# A minibinder against a sigma-70 region 4 protein

## The starting design

The target is an RNA polymerase sigma-70 region 4 domain-containing protein from Mycoplasmatota, possibly just one domain of it.

Target sequence: MNDVKEYLSRYHNTKVKIQKLQALVDEYIRLANEIPGIQFDAIRVDGGKNLKVPFEKWILKALDYELEIKDTETNLPIIKADILKTIEQLKDSEKERVLILRYIDWLTWNQIADEMYISRSTVKRWHLKALSLLKI

Starting binder: MSEEPVKIVEKPLERAKSRGLEGVAEILSDLLEFVKNFEKSGGSPEDLAKEVIKAIKRIRESQ

Here is the predicted structure of the unmutated complex.
């Protein structure tokens, strides 16, 4: 059951990973443009050593993150298609729609209930049944 | 300096080439040439940062 949820959540989790990396790169760029001196004064170790992280090294680290974003973005449609193919195996259009709305569109239970014109309790019941029928 | 900027750019370039990201590889090749000259000439860290930021923006706009 938890393994099925984790598998179905891969599309959302990958989008969250991309968002987190984008925010990290944007922060590095903001710091580089706004306060250049801070970038050269990164770390001081007690005991007399000054372990500065060279500005070029951490901005070059941001470059590496940007490439990881690009690579991860190419995987998104593949992950989505794999999940949709797995959901299709249910052969039950209503339960398939619950899973698509939940794991691809990431709607809340209330939003899914509104979209499908059913109660929230029915959505949760159909979701639980759909998870029990899937094999990954 | 134990980690050289040239080596740091070469790794992402090789990865972009191996993945067939030709637009990204071209951008990183341009940056690599700048970094090689930067290391030899001893340019300012600010100039290096501007070129890396320019490369990041170009990568975001590429397919």
């Amino acid at each position: 059951m938890n393994d099925v949820k984790e598998y179905l959540s891969r599309y959302h989790n990958t989008k969250v990973k991309i968002q987190k990396l984008q925010a990290l790169v944007d922060e590095y760029i903001r710091l580089a443009n706004e306060i250049p001196g801070i970038q050269f004064d990164a770390i001081r170790v007690d005991g007399g050593k000054n372990l500065k992280v060279p500005f070029e090294k951490w901005i070059l680290k941001a470059l590496d993150y940007e490439l990881e974003i690009k690579d991860t973005e190419t995987n998104l449609p593949i992950i989505k298609a794999d999940i949709l193919k797995t959901i299709e195996q249910l052969k039950d259009s209503e339960k398939e729609r619950v899973l698509i709305l939940r794991y691809i569109d990431w709607l809340t239970w209330n939003q899914i209930a509104d979209e499908m014109y059913i109660s929230r309790s029915t959505v949760k019941r159909w979701h639980l049944k759909a998870l029990s029928l899937l094999k990954i | 300096m134990s980690e050289e900027p040239v080596k740091i750019v070469e790794k992402p370039l090789e990865r972009a080439k191996s993945r067939g990201l030709e637009g990204v590889a071209e951008i990183l090749s341009d940056l690599l040439e700048f970094v090689k000259n930067f290391e030899k000439s001893g340019g300012s860290p600010e100039d290096l940062a501007k070129e890396v930021i320019k490369a990041i923006k170009r990568i975001r706009e590429s397919q």

The structures here are computed, as is every verdict on whether binding rises, falls or holds; nothing is measured.

The 63-residue binder has three helices and sits mainly along the target helix that carries F55 through T74. From helix 1, I8 rests on target L60, while R15 and R19 form salt bridges with target D64 and D71. Helix 2 sets L28 against target L63. Along helix 3, A49, V52, I53 and I56 meet a largely hydrophobic surface that includes target I29, F55, I59, A62 and L63. Near the binder's C terminus, I59, R60 and S62 gather around target E66 and K70.

Every mutation is in the binder, and each mutant is compared with its parent, the best design so far.

## Helix 3 and the patch around target E66

I59S replaces a helix 3 isoleucine that lies against target E66 and K70 and makes a backbone hydrogen bond with K70. In the prediction, it renders the binder far less sticky toward the target. No reliable bound arrangement emerges. Serine is probably too small and polar to cover the carbon stems of those charged side chains.

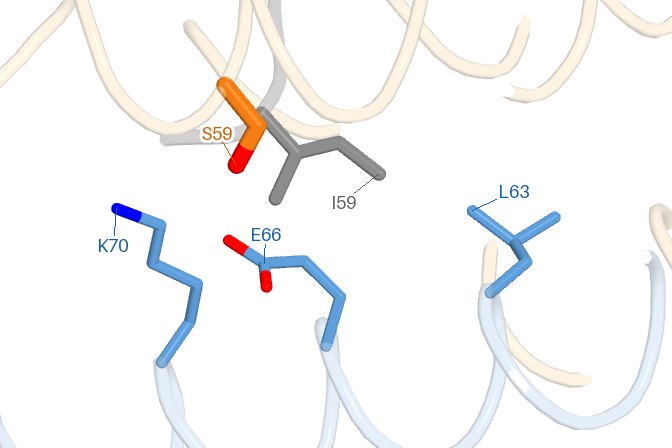
I59S beside target L63, E66 and K70, with the old side chain gray, the new one orange and target residues blue, as in all close-ups. The close-ups each come from a single predicted structure, whose polar contacts are dashed; only those that persist from model to model count as bonds in the text.

I59T puts threonine at the same spot over target E66 and K70. Modelled in complex, this variant is seemingly a weaker binder. T59 keeps its contacts with K70 but leaves E66, and binder R15 loses target D64 and L67, though some packing appears elsewhere. Threonine's extra methyl group may explain why it costs less than serine.

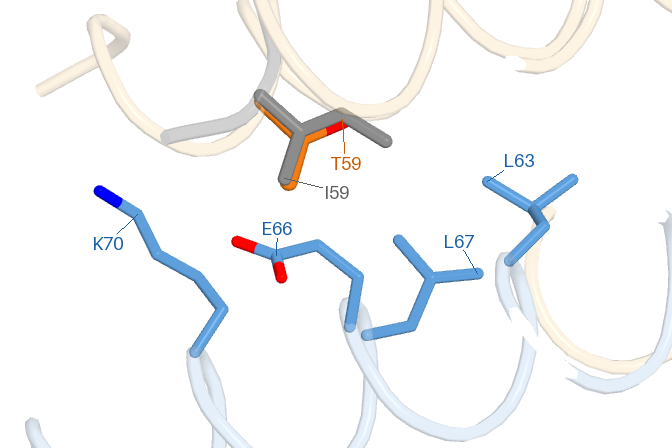
I59T with target L63, E66, L67 and K70.

R19L+L31F+I53R+I56Y alters all three helices. R19 pairs with target D71, L31 grazes target L63, I53 touches target I29, and I56 nestles against target A62, L63 and E66. When these go in, predicted affinity falls sharply, and the model cannot place the binder with confidence. Lost charge pairing, an arginine on a hydrophobic surface and crowding by rings are all plausible causes.

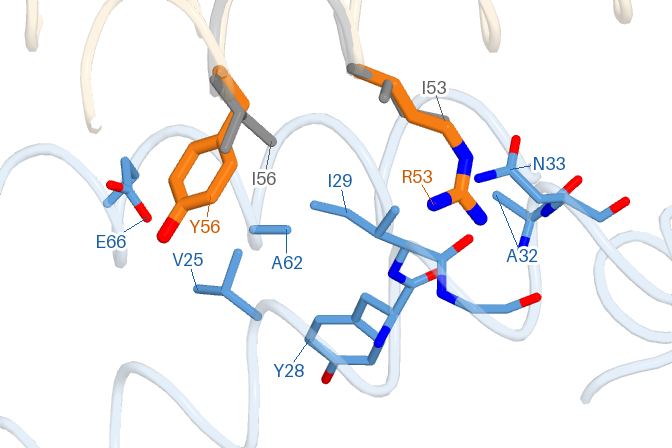
I56Y and I53R, laid onto the parent's pose, near target V25, I29, A32, N33, A62 and E66.

R60G removes the helix 3 side chain that forms salt bridges with target D26 and E66. Computed binding comes out weaker than the parent's. G60 makes backbone hydrogen bonds with E66 and K70, but the bridges vanish and binder I53 leaves target I29. The acidic pair likely favors a positive partner, and glycine also tends to loosen helices.

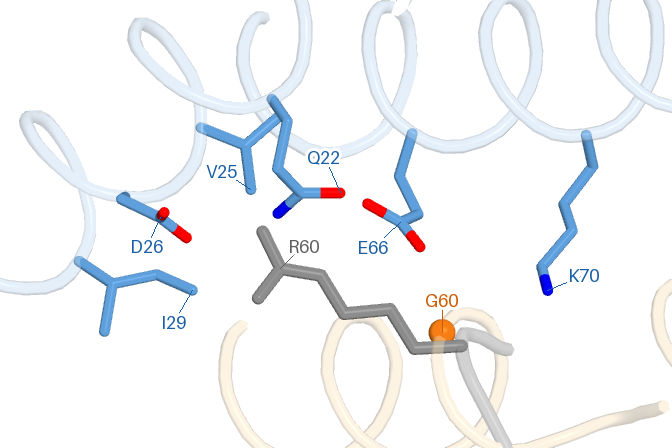
R60G with target D26, I29, E66 and K70.

R60F swaps the same arginine, between target D26 and E66, for an aromatic ring. Predicted binding goes down steeply, leaving no dependable model of the complex. Like glycine, phenylalanine offers the acids no charge, and it may do further harm by shielding them from water.

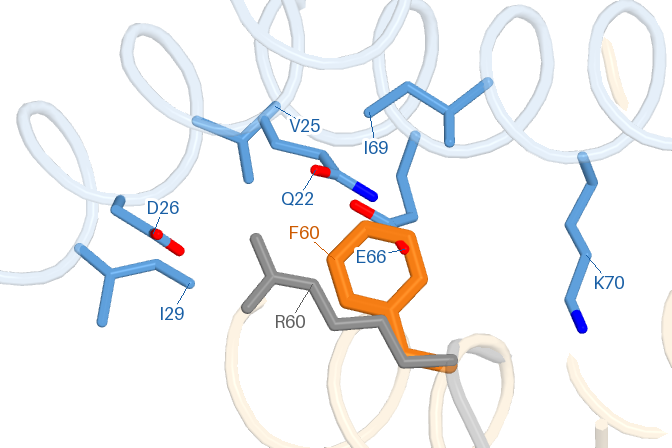
R60F, laid onto the parent's pose, among target V25, D26, I29, E66 and K70.

R15H+A16P+R19Q+R60Q changes the arginines paired with target D64, D71, D26 and E66, plus an alanine that skims target L67. The combination is likely a major setback for predicted binding, and the binder finds no convincing placement. Losing the salt bridges could account for that, as could a proline disrupting helix 1.

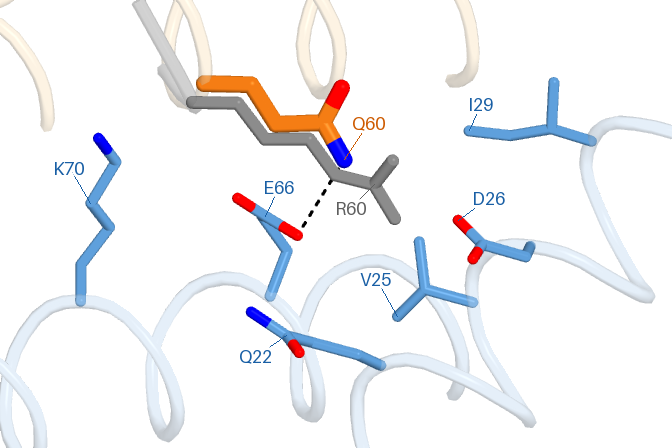
R60Q with target Q22, D26, E66 and K70.

## The stretch from target L60 to L67

I8F enlarges the helix 1 residue that sits on target L60. It renders the modelled binder stickier toward the target. F8 keeps L60 and also reaches target K57, suggesting that the ring covers more nonpolar surface. This mutant becomes the parent.

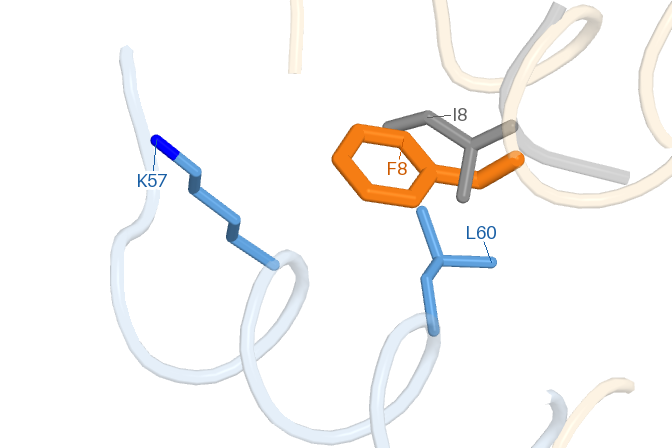
I8F near target K57 and L60, with the old binder laid onto the new pose.

I56Y, now alone, replaces the helix 3 isoleucine fitted against target A62, L63 and E66. The modelled variant appears to be a much weaker binder and has no trustworthy docked structure. With its neighbors unchanged, tyrosine is probably too bulky here. That could be enough to explain the earlier combination containing it.

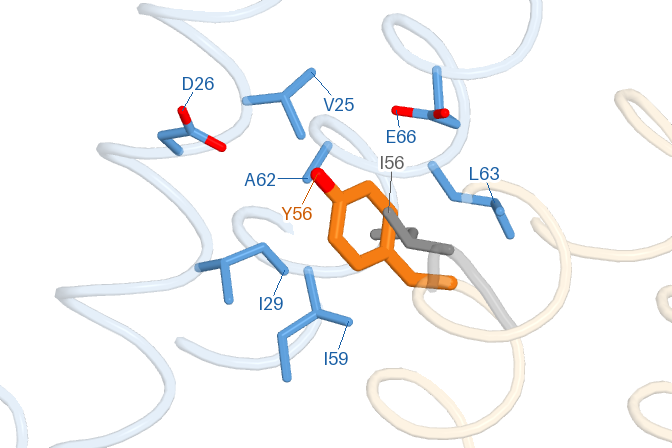
I56Y with target V25, I29, I59, A62, L63 and E66.

P12L changes a helix 1 proline that only brushes target D64 and L67. When leucine goes in, predicted affinity rises. L12 lies against target L63, D64 and L67, while binder F8 shifts from target K57 to D64 and binder E46 picks up target F55. Leucine likely fills space that proline leaves open, and may also steady the helix. The parent now carries I8F+P12L.

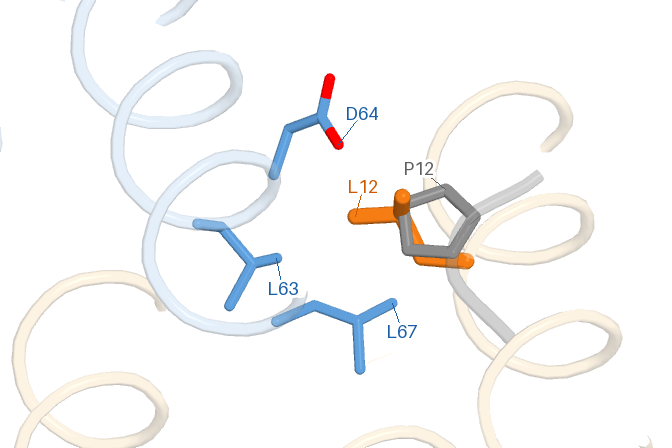
P12L with target L63, D64 and L67.

F8D+L12I+R60W+S62Q touches both ends of the binder. F8 covers target L60 and D64, L12 covers L63, D64 and L67, R60 bridges D26 and E66, and S62 makes a backbone hydrogen bond with K70. Computed binding comes out far weaker than the parent's. I12 keeps the same partners, but D8 touches only L60 and Q62 has no lasting contact. W60 meets target V25 and I29 and hydrogen-bonds to E66, without salt bridges. Their loss and an acid placed against L60 are both suspects.

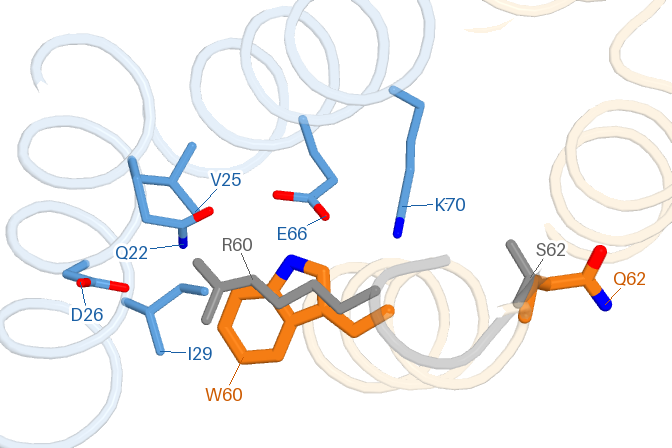
R60W and S62Q with target V25, D26, I29, E66 and K70.

## The surface around target F55 and the flanks

E46M+L48H+A49Y+I53W reworks the first half of helix 3, where E46 and A49 touch target F55, L48 touches target E56, and I53 touches target I29 and I59. Predicted binding goes down. M46 moves to target F40, and H48 stays on E56. Y49 spreads over target A32, F55 and I59 and hydrogen-bonds to N33, while W53 keeps only I29. The rings may fit less snugly, but the contacts do not clearly explain the decline.

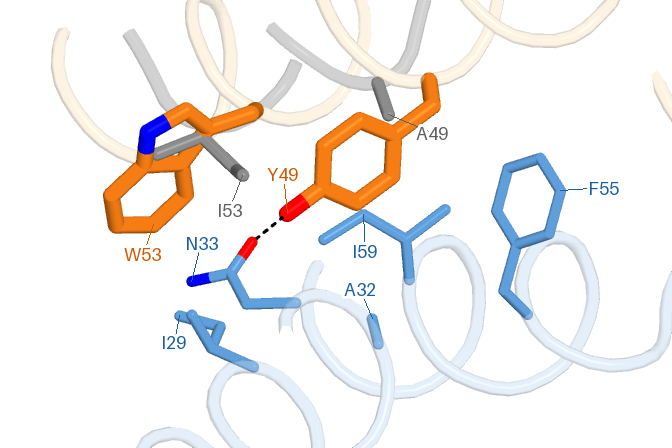
A49Y and I53W with target I29, A32, N33, F55 and I59.

F8L+L12I+R15W+R60Y changes the helix 1 residues covering target L60, L63, D64 and L67, along with the arginine at target D26 and E66. This is likely a severe setback for modelled binding, with no credible complex to inspect. Replacing salt-bridging arginines with rings is a plausible cause, in line with R60F, though no mutation is isolated here.

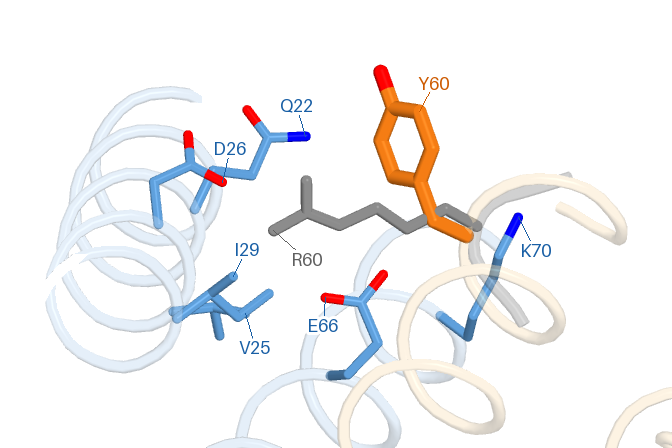
R60Y, laid onto the parent's pose, near target V25, D26, I29, E66 and K70.

P5V+L12I+L28Y+I53L spans the three helices. P5 touches target L60, L12 touches L63, D64 and L67, L28 touches L63, and I53 touches target I29 and I59. The set renders the binder far less sticky in the prediction. V5 stays on L60, L53 adds target A32, and Y28 adds L67 and a hydrogen bond to the L63 backbone, but I12 retains only L63. Tyrosine may be displacing helix 1, since I12 keeps all its partners in the mutant with F8D, where L28 is intact.

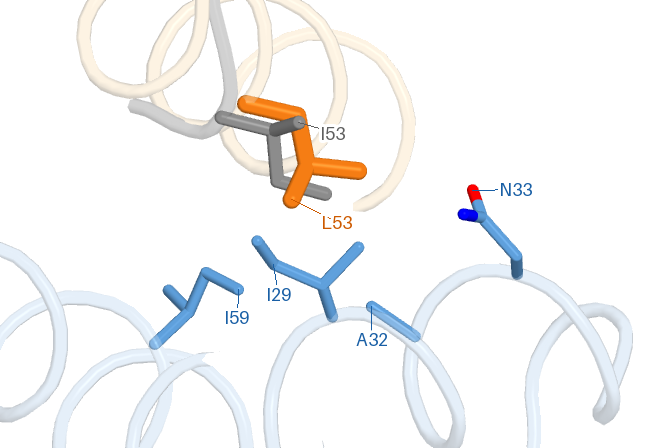
I53L with target I29, A32, N33 and I59.

P45H replaces a proline early in helix 3 that, in this parent, contacts target F55. The modelled variant is seemingly no different as a binder. H45 touches target F40 and hydrogen-bonds to E56, while binder E46 leaves F55. The gains and losses may cancel, and the parent stays.

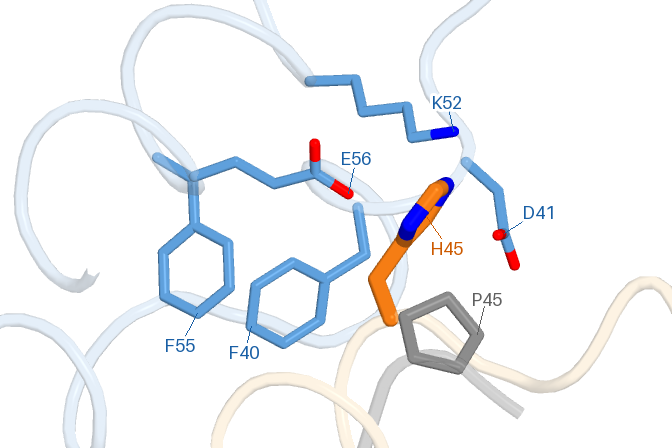
P45H with target F40, D41, K52, F55 and E56.

M1S shortens the binder's first residue, which rests on target K57. When serine goes in, predicted affinity holds. S1 has no consistent partner, so the contact from this presumably flexible end seems to be worth little. The mutation is not kept.

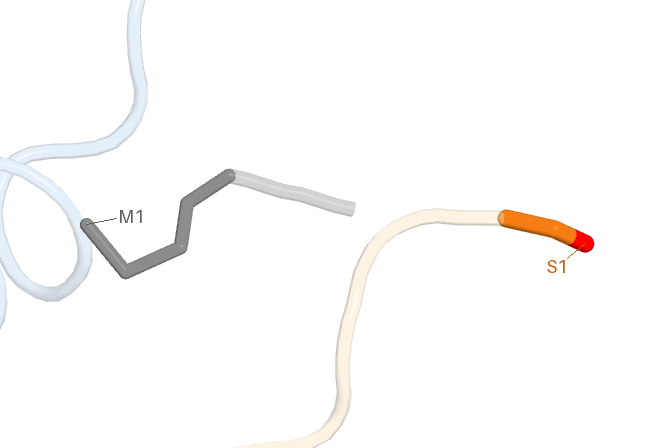
M1S, with the old binder laid onto the new pose and no target residue near enough to draw.

## The rim at target D71 and the middle of helix 3

L21Y+A49V+V52L+I56Y combines a loop mutation with changes in helix 3. L21 lightly touches target L67, K70, D71 and T74. A49 meets target F55, V52 meets target I59 and L63, and I56 meets I29, A62, L63 and E66. Computed binding comes out weaker than the parent's.

Y21 hydrogen-bonds to target D71, V49 stays on F55, and L52 lies on target E56, I59 and L60. Y56 reaches V25 and hydrogen-bonds to E66, but leaves A62. Binder L28 and I53 lose target L63 and I29, respectively. Tyrosine can thus be accommodated at 56 in this setting, though possibly by disturbing the packing around it.

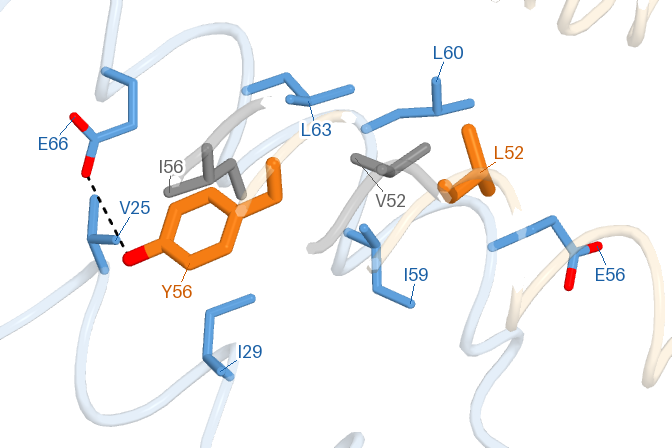
I56Y and V52L with target V25, I29, E56, I59, L60, L63 and E66.

L21R puts a charge on the loop residue that skims target L67, K70, D71 and T74. Predicted binding stays put. R21 forms a salt bridge with D71 and a hydrogen bond with T74, while binder R15 comes off L67. Such exposed pairings may gain little over contact with water, especially as binder R19 already serves D71. The parent is unchanged.

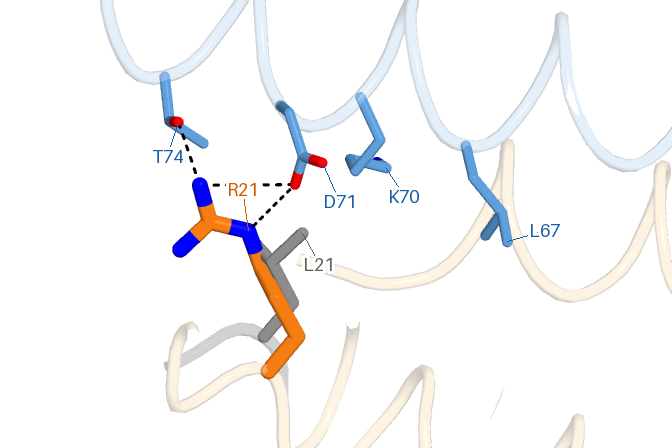
L21R with target L67, K70, D71 and T74.

F8I+R19K+A49V+S62T restores the original residue at 8 and makes conservative changes elsewhere. F8 covers target L60 and D64, R19 pairs with D71, A49 touches F55, and S62 makes a backbone hydrogen bond with K70. The combination is likely an improvement in predicted binding, and it is kept.

I8 touches L60 alone, K19 and T62 preserve their predecessors' contacts, and V49 extends across target F55, E56 and I59. Closer filling by valine is an attractive explanation, but A49V is never tried alone and also occurs in a mutant that falls below its parent.

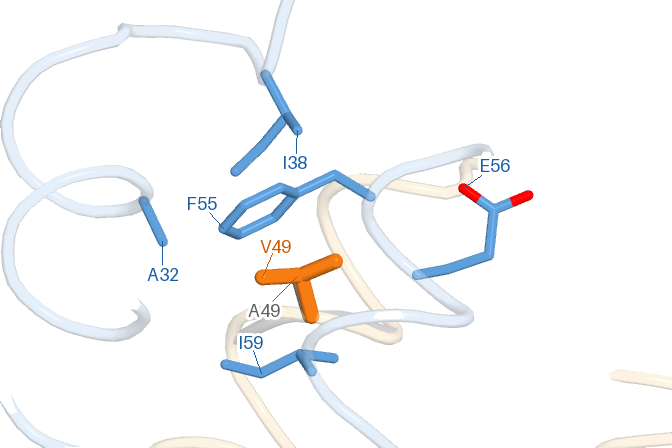
A49V with target A32, I38, F55, E56 and I59.

## What the target wants

The best design overall is P12L+R19K+A49V+S62T relative to the start. It has a confidently modelled interface and is predicted to bind far better than the starting design.

Final binder: MSEEPVKIVEKLLERAKSKGLEGVAEILSDLLEFVKNFEKSGGSPEDLVKEVIKAIKRIRETQ

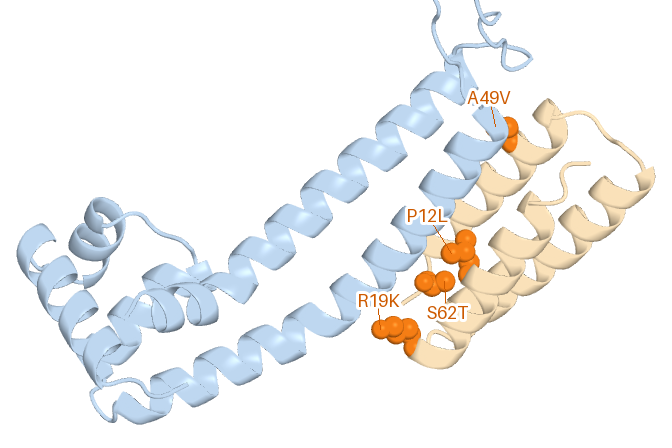
The final complex, with the target pale blue, the binder pale orange and the side chains that differ from the start as orange spheres.

The predictions favor medium-sized aliphatic side chains along the target's hydrophobic strip. Binder L12 covers target L63 and L67, and P12L is the one retained mutation whose benefit is shown alone. Binder V49, V52, I53 and I56 cover the surface around target I29, F55, I59, A62 and L63, supported by L28. Binder position 59 favors isoleucine over smaller polar residues against target E66 and K70. Position 8 suits a hydrophobic residue on target L60: phenylalanine helps in the starting background, yet the best design has isoleucine.

Around that strip, the predictions favor positive charges facing the target's acids. The clearest case is binder R60 between target D26 and E66. R15 at target D64 and lysine or arginine at 19 facing D71 fit the pattern, although they are changed only in combinations.

The models argue against tyrosine at binder 56, against glycine or aromatic rings at 60, and against adding several bulky residues at once. The changes tried at binder 1, 21 and 45 make little predicted difference on their own, and new hydrogen bonds at the rim are no assurance of a better design.